# A nanobody on the helical face of a GatB/YqeY domain

A leucine projects from a helix of the target, a bacterial GatB/YqeY domain-containing protein, offering a hydrophobic foothold among glutamines and glutamates. The nanobody variants compared here face this mixed surface. All structures are modelled, and every verdict on binding is a prediction drawn from them, not a measurement.

Target sequence: MARGSQIEADLKAALKRRDDLTVSCLRMARAALAGKAKDLRRPLEEQEEIQVLKGLAKQRKEAAEQFQAGGRPELAQRELSELAIIEGYLPAQMGQAELESVLDQVFAELRPQGPKDMGNVMKAVMARLAGAADGKLVNQLVRQRMQAS

Starting nanobody: EVQLVESGGGVVQPGGSLRLSCAASGFTFRTPLMYWYRQAAGIERELIASIVSHDFTLPVDSVKGRFTISRDNSENTMYLQMNSLRAEDTGLYYCAKPRRPVSHHLYRSSDNDYWGQGTLVTVSS

Predicted starting complex, target first:
Amino acid sequence: MARGSQIEADLKAALKRRDDLTVSCLRMARAALAGKAKDLRRPLEEQEEIQVLKGLAKQRKEAAEQFQAGGRPELAQRELSELAIIEGYLPAQMGQAELESVLDQVFAELRPQGPKDMGNVMKAVMARLAGAADGKLVNQLVRQRMQAS
Amino acid sequence: EVQLVESGGGVVQPGGSLRLSCAASGFTFRTPLMYWYRQAAGIERELIASIVSHDFTLPVDSVKGRFTISRDNSENTMYLQMNSLRAEDTGLYYCAKPRRPVSHHLYRSSDNDYWGQGTLVTVSS
Repeated sequence: MARGSQIEADLKAALKRRDDLTVSCLRMARAALAGKAKDLRRPLEEQEEIQVLKGLAKQRKEAAEQFQAGGRPELAQRELSELAIIEGYLPAQMGQAELESVLDQVFAELRPQGPKDMGNVMKAVMARLAGAADGKLVNQLVRQRMQAS
Repeated sequence: EVQLVESGGGVVQPGGSLRLSCAASGFTFRTPLMYWYRQAAGIERELIASIVSHDFTLPVDSVKGRFTISRDNSENTMYLQMNSLRAEDTGLYYCAKPRRPVSHHLYRSSDNDYWGQGTLVTVSS
């Protein structure tokens, strides 16, 4: 588990510098990865590590939104800090400009003619992105391009 | 050395729009966490929006629906799109960034290690 090993090394470093938030956050991440591996009864593959960490990130985003809406911005900021730590172990997320470039390439290659081509377009886009973009955002942008043509 | 430079401020009428930019250079940290603050005359700096990643931003309630924060990590630039501007939006707008994710239960502006110089936004008729 390449990410599990990096988390363990970073946890040791955070302990040495007495960074309590990072220690707590990385222990949670280590426990989540270990729990998933136990459920599967085998070591995690890279994509499985990424999905576990994405789940933790999603939980932090949802908590931050709820705390801010509930008038607790100090708790929202803690969730954002944990989110930033976890996102350091995820693949770099593709910026919108890079995503638009990938969409341009796929549309130029496939030249979709209508809604029936949506599935083929999504398949080609997702294959090129290799998990570097949110599928909901990709779907939204692909639909926009299908309607604009 | 990390530097933050804001631009795009100016004078607009109520209901108008402005787009602010915060260009970062010398970026040496992996944290995506960045913030926009504003400071009206005689008032402490107030947080107005947070961005953690390309797909997650958290504007404060007073500007939600009117302001959109975004970032392009490949360009090290953060943006603030301000629409439906009101007189109370007048002030100096700053971008800020911590060196590391904060380790406190509470956010404080003193946790930011890097600040821009500010760009002035004036909303007046």

Residues are numbered sequentially along each chain, not by an antibody scheme. The leucine is target L80, initially covered by V52, F56 and L58 of the binder's second recognition loop, CDR2. Nearby, binder Y35 and S50 hydrogen-bond to target Q77. Each design is made from the best one so far, called the reference, and compared with it.

## S53->G

Binder S53, in CDR2, only grazes target E87. With glycine in its place, the design is predicted to bind far more tightly and becomes the reference.

G53 touches E87 just as lightly, and binder L106 loses its packing against target E74, so the contacts do not explain the gain. Glycine may relieve crowding or permit a backbone turn that is costly for other residues.

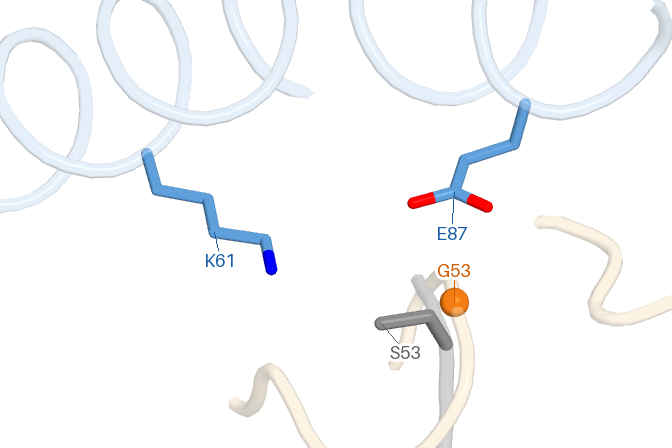
S53->G near target K61 and E87, with the old side chain in gray, the new residue in orange and target residues in blue. Each close-up shows one of several predicted models, with close polar atoms joined by dashes; only those that persist from model to model count as bonds in the text.

## L106->R

Arginine replaces binder L106, a CDR3 residue that now merely brushes target R78. Predicted affinity is about the same, and leucine stays.

R106 finds no lasting partner, while binder L33 gains packing against target S81. The position probably has enough access to solvent to accommodate a charge.

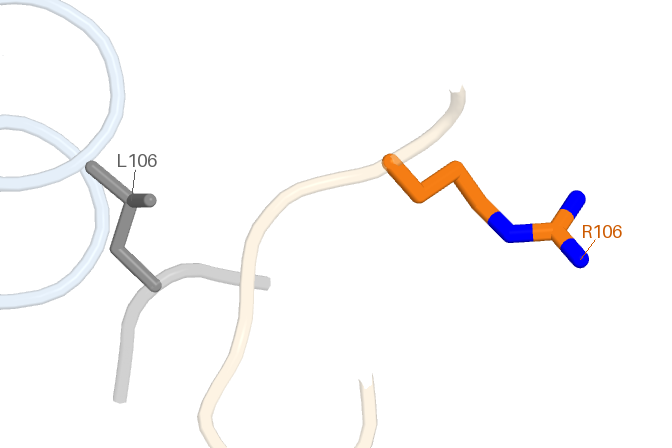
L106->R, with the old binder superimposed on the new pose.

## Y107->N

The neighbouring binder residue, Y107, lies against target P73, E74 and Q77. Its replacement by asparagine ranks lower and is dropped.

N107 makes no steady contact, and the pose shifts. Binder T28 and F29 reach target A92 and Y89, but binder R30 approaches the like-charged target K54, and binder L33, V52 and L58 lose their packing on target L80, L83 and Q68, respectively. The broad aromatic ring may help set the nanobody's orientation in a way a short amide cannot.

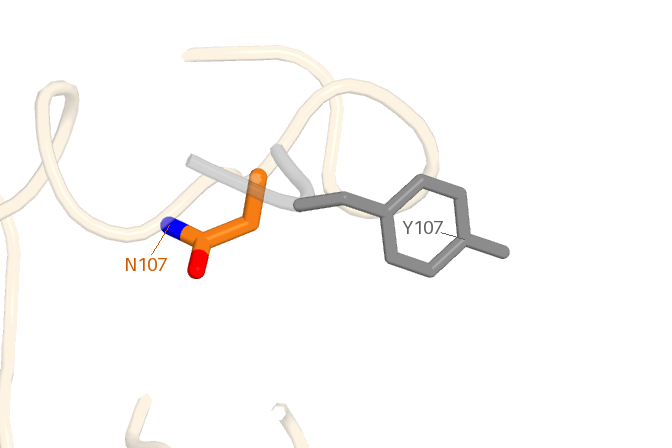
Y107->N, with the old binder overlaid on the new pose.

## P59->E

In CDR2, binder P59 hydrogen-bonds through its backbone to target Q68. A design with glutamate here comes out about level in the prediction, leaving the reference unchanged.

The bond survives, as suits an interaction made by the main chain. The pose does move: binder L33 gains target S81, while binder P101 leaves target S81 and I85 and binder Y107 leaves target Q77, with no evident net cost.

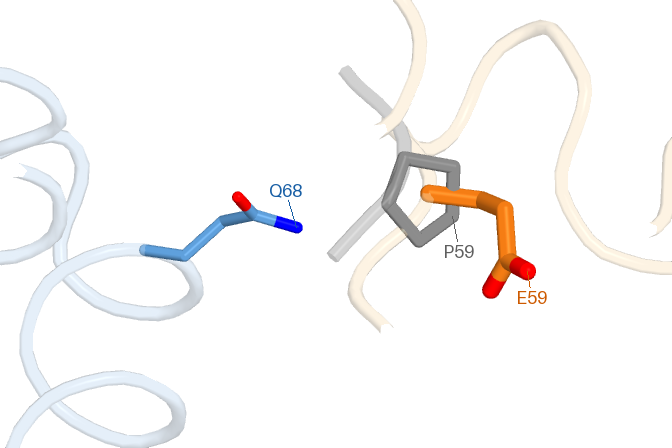
P59->E beside target Q68.

## P101->I

Isoleucine replaces binder P101, whose ring rests on target S81 and I85 from CDR3. The ranking hardly moves, and proline is retained.

I101 has no persistent contact, and binder Y107 loses its packing on target Q77. Either these contacts contribute little, or a change in the loop offsets their loss.

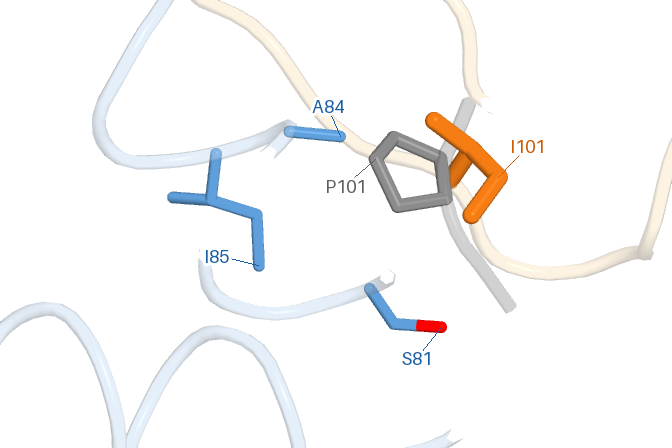
P101->I with target S81, A84 and I85.

## L33->R

Binder L33, in CDR1, meets target L80, leucine against leucine. With arginine there, predicted affinity is far lower, and the replacement is discarded.

The variant cannot be placed reliably on the target, so its contacts are unknown. A likely difficulty is that a long, charged side chain must shed water to enter a nonpolar contact that offers little in return.

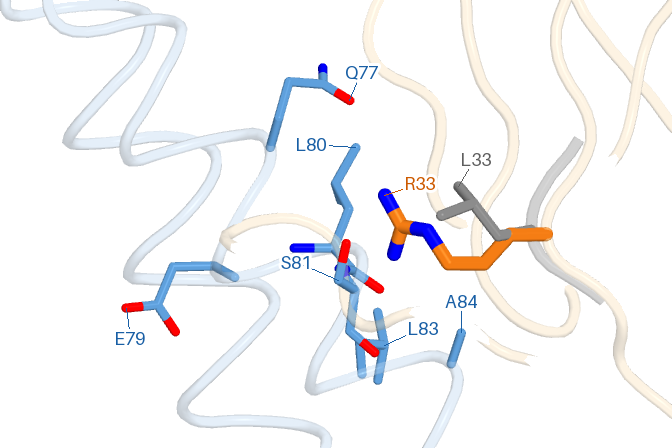
L33->R laid onto the reference pose, near target Q77, L80, S81 and A84.

## V102->G

The backbone of binder V102, in CDR3, hydrogen-bonds to target S81. Replacing the valine with glycine puts the design ahead in the prediction, and it becomes the reference.

G102 lightly touches target D19, L21 and T22, and the bond to S81 is not seen in this model. The gain may come from removing a branched side chain and letting the loop settle more easily against the target.

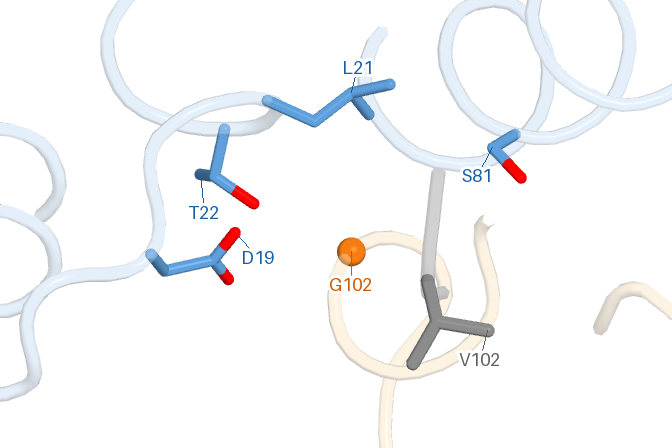
V102->G among target D19, L21, T22 and S81.

## G53->H

Histidine replaces binder G53, which sits in glancing contact with target E87. This design ranks far lower, so glycine remains.

No dependable pose emerges. Since serine is also much less favored than glycine, the simplest inference is that this point in CDR2 lacks the room or the backbone geometry for a side chain.

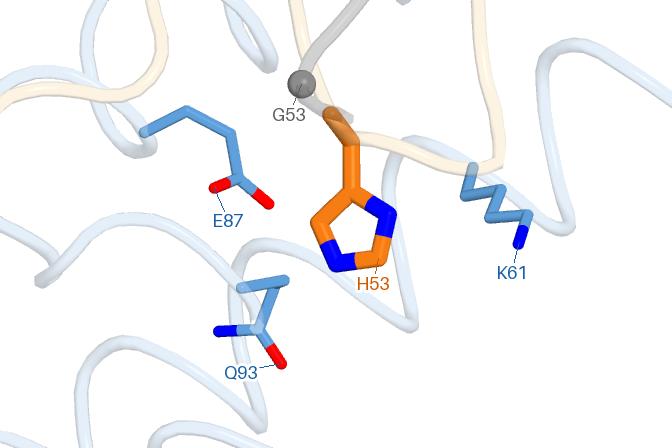
G53->H with target K61, E87 and Q93.

## H54->E

Binder H54 extends from CDR2 to target Q93 and G95, beyond the end of the helix. Glutamate at this position leaves predicted affinity essentially unchanged and is not carried forward.

E54 still lies against Q93 but no longer against G95. This edge of the site appears to accept a negative charge in place of the ring.

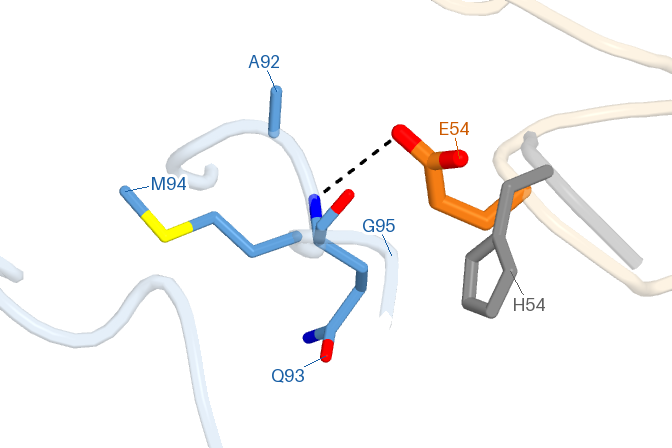
H54->E alongside target A92, Q93, M94 and G95.

## P32->A and V52->S

This design pairs alanine at binder P32, a CDR1 residue without steady target contact, with serine at binder V52, which rests on target L83 and A84. It is predicted to bind more tightly, and both replacements enter the reference.

A32 also stays clear of the target. S52 keeps the L83 contact and hydrogen-bonds to target E87, which now also bonds to the backbone of binder G53 and H54 and packs against H54. Binder R100 loses its packing on target R17. A hydroxyl and adjacent backbone amides make a good cradle for a carboxylate, which plausibly explains the gain. However, removing the proline may also matter, and neither replacement is tested alone.

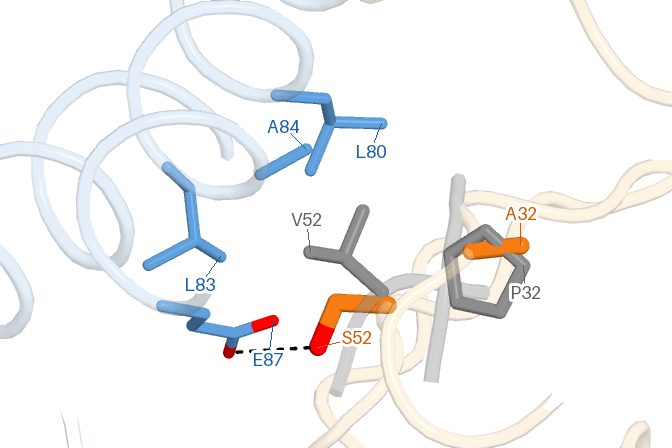
V52->S and P32->A, with target L80, L83, A84 and E87.

## G53->D and G102->I

In the current reference, binder G53 and G102 make backbone hydrogen bonds to target E87 and S81, respectively. Aspartate replaces the first and isoleucine the second. The design falls far behind in the prediction, and both glycines stay.

The model gives no trustworthy placement. Aspartate could repel E87, and isoleucine could crowd the surface near target L21, but their effects cannot be separated.

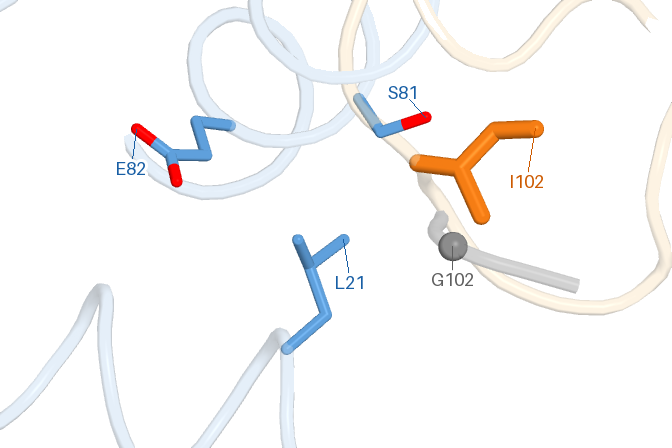
G102->I laid onto the reference pose, near target L21, S81 and E82.

## G102->T

Here the only replacement is threonine for binder G102, whose backbone bonds to target S81. The design is predicted to bind more weakly and is set aside.

T102 loses that bond and just skims target L21. Binder P101 gains packing on L21, while binder L106 parts from target P73. Valine makes the S81 bond yet also ranks below glycine, so branched bulk or reduced backbone freedom is a likelier cause than the missing bond alone.

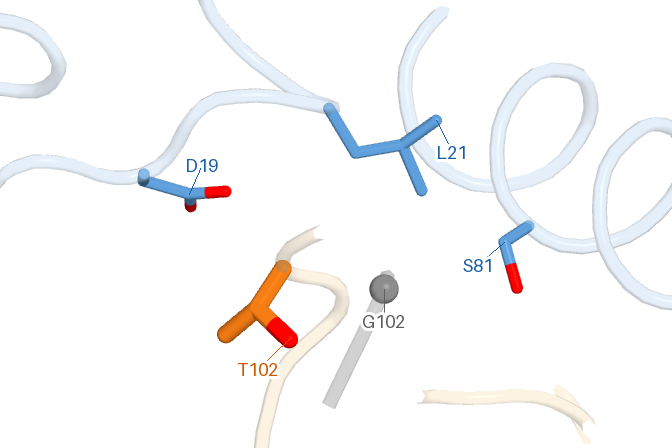
G102->T with target D19, L21 and S81.

## S52->T

Binder S52 touches target L83 and hydrogen-bonds to target E87. Threonine, which adds a methyl group, ranks about equally, and the reference keeps serine.

T52 preserves both interactions. Threonine resembles valine in shape but performs like serine here, which suggests that the hydroxyl matters more than the smaller size.

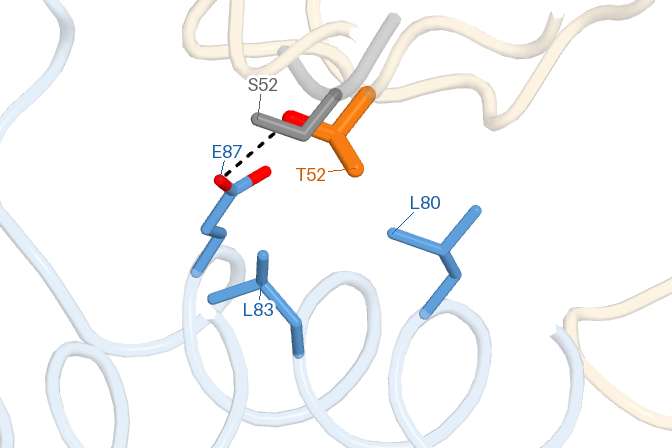
S52->T beside target L80, L83 and E87.

## P59->Y

Tyrosine replaces binder P59, the backbone partner of target Q68. The prediction shows no clear difference, so proline stays.

The Q68 bond again persists. Binder R100 regains target R17, while the contacts of binder S52 with target L83, G102 with S81 and L106 with P73 lapse. Proline, glutamate and tyrosine are probably interchangeable because the main chain does the work.

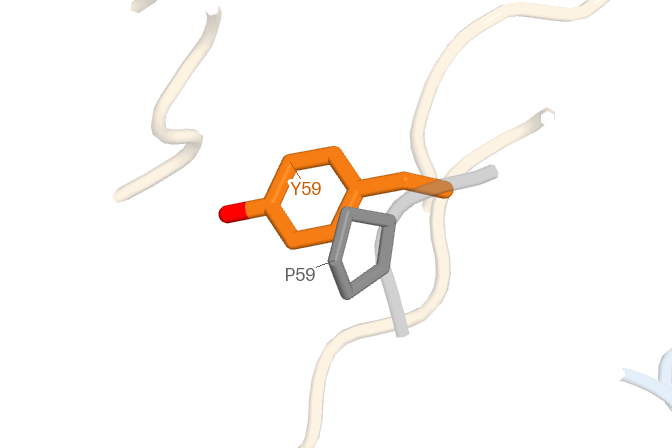
P59->Y in the binder's CDR2.

## S50->H

Binder S50, at the start of CDR2, hydrogen-bonds to target Q77. With histidine in its place, the design is predicted to bind far more weakly and is not kept.

H50 gives up the bond and presses on target L80. Binder L33 loses L80 and binder S52 loses target L83, although binder R100 gains target R17. The ring seems too large for this central position, both removing a polar link and disturbing the packing around it.

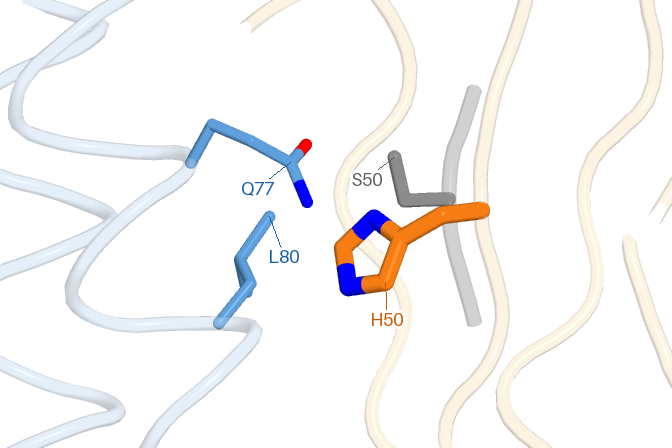
S50->H with target Q77 and L80.

## H54->R

Binder H54 now lies against target E87, L90 and Q93, with its backbone bonded to E87. Its replacement by arginine ranks on a par with the reference, which stands.

R54 retains those contacts and adds a hydrogen bond to the backbone of target P91, while binder L106 gains packing on target Q77. The arginine also comes near the positive charge of target K54, which may cancel the benefit.

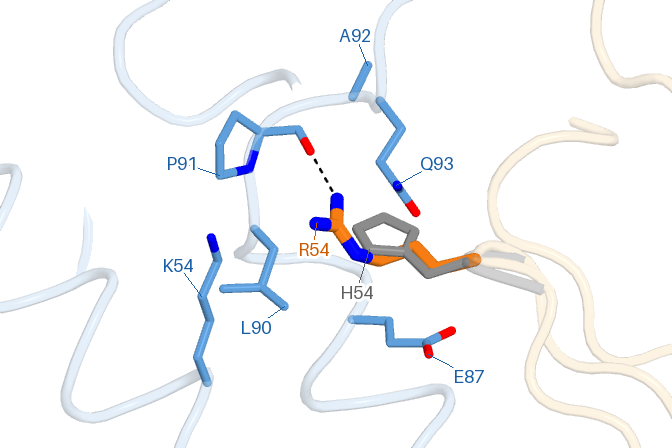
Binder H54->R among target K54, E87, L90, P91 and Q93.

## P32->A, V52->S, S53->G and V102->G together

The best design overall carries these four replacements. It ranks far higher than the starting nanobody, and its interface is modelled with confidence.

Final nanobody: EVQLVESGGGVVQPGGSLRLSCAASGFTFRTALMYWYRQAAGIERELIASISGHDFTLPVDSVKGRFTISRDNSENTMYLQMNSLRAEDTGLYYCAKPRRPGSHHLYRSSDNDYWGQGTLVTVSS

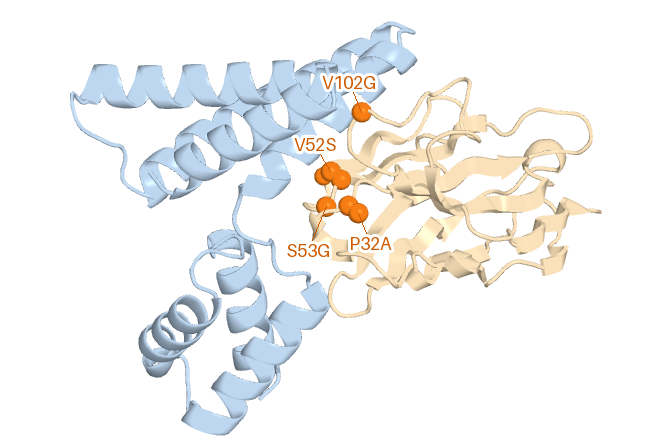
The whole final complex, with the target in pale blue, the binder in pale orange and the side chains that differ from the start as orange spheres.

## What this target wants from a binder

The predictions favor hydrophobic cover for target L80, supplied by binder L33, F56 and L58, though the last two are never varied. Beside it, target Q77 takes hydrogen bonds from binder Y35 and the small S50. Target E87 is best served by serine or threonine at binder position 52 and glycine at 53, with the loop backbone bonding to its carboxylate. In CDR3, the predictions prefer glycine at 102 and tyrosine over asparagine at 107, although Y107 is not a steady contact in the final model.

Binder positions 54, 59, 101 and 106 tolerate the replacements tried without a predicted gain. The changes to avoid are arginine at 33, a bulky ring at 50, a side chain at 53 and a branched residue at 102. Where the binder's loops run closest to this target, the predictions favor leaving them room.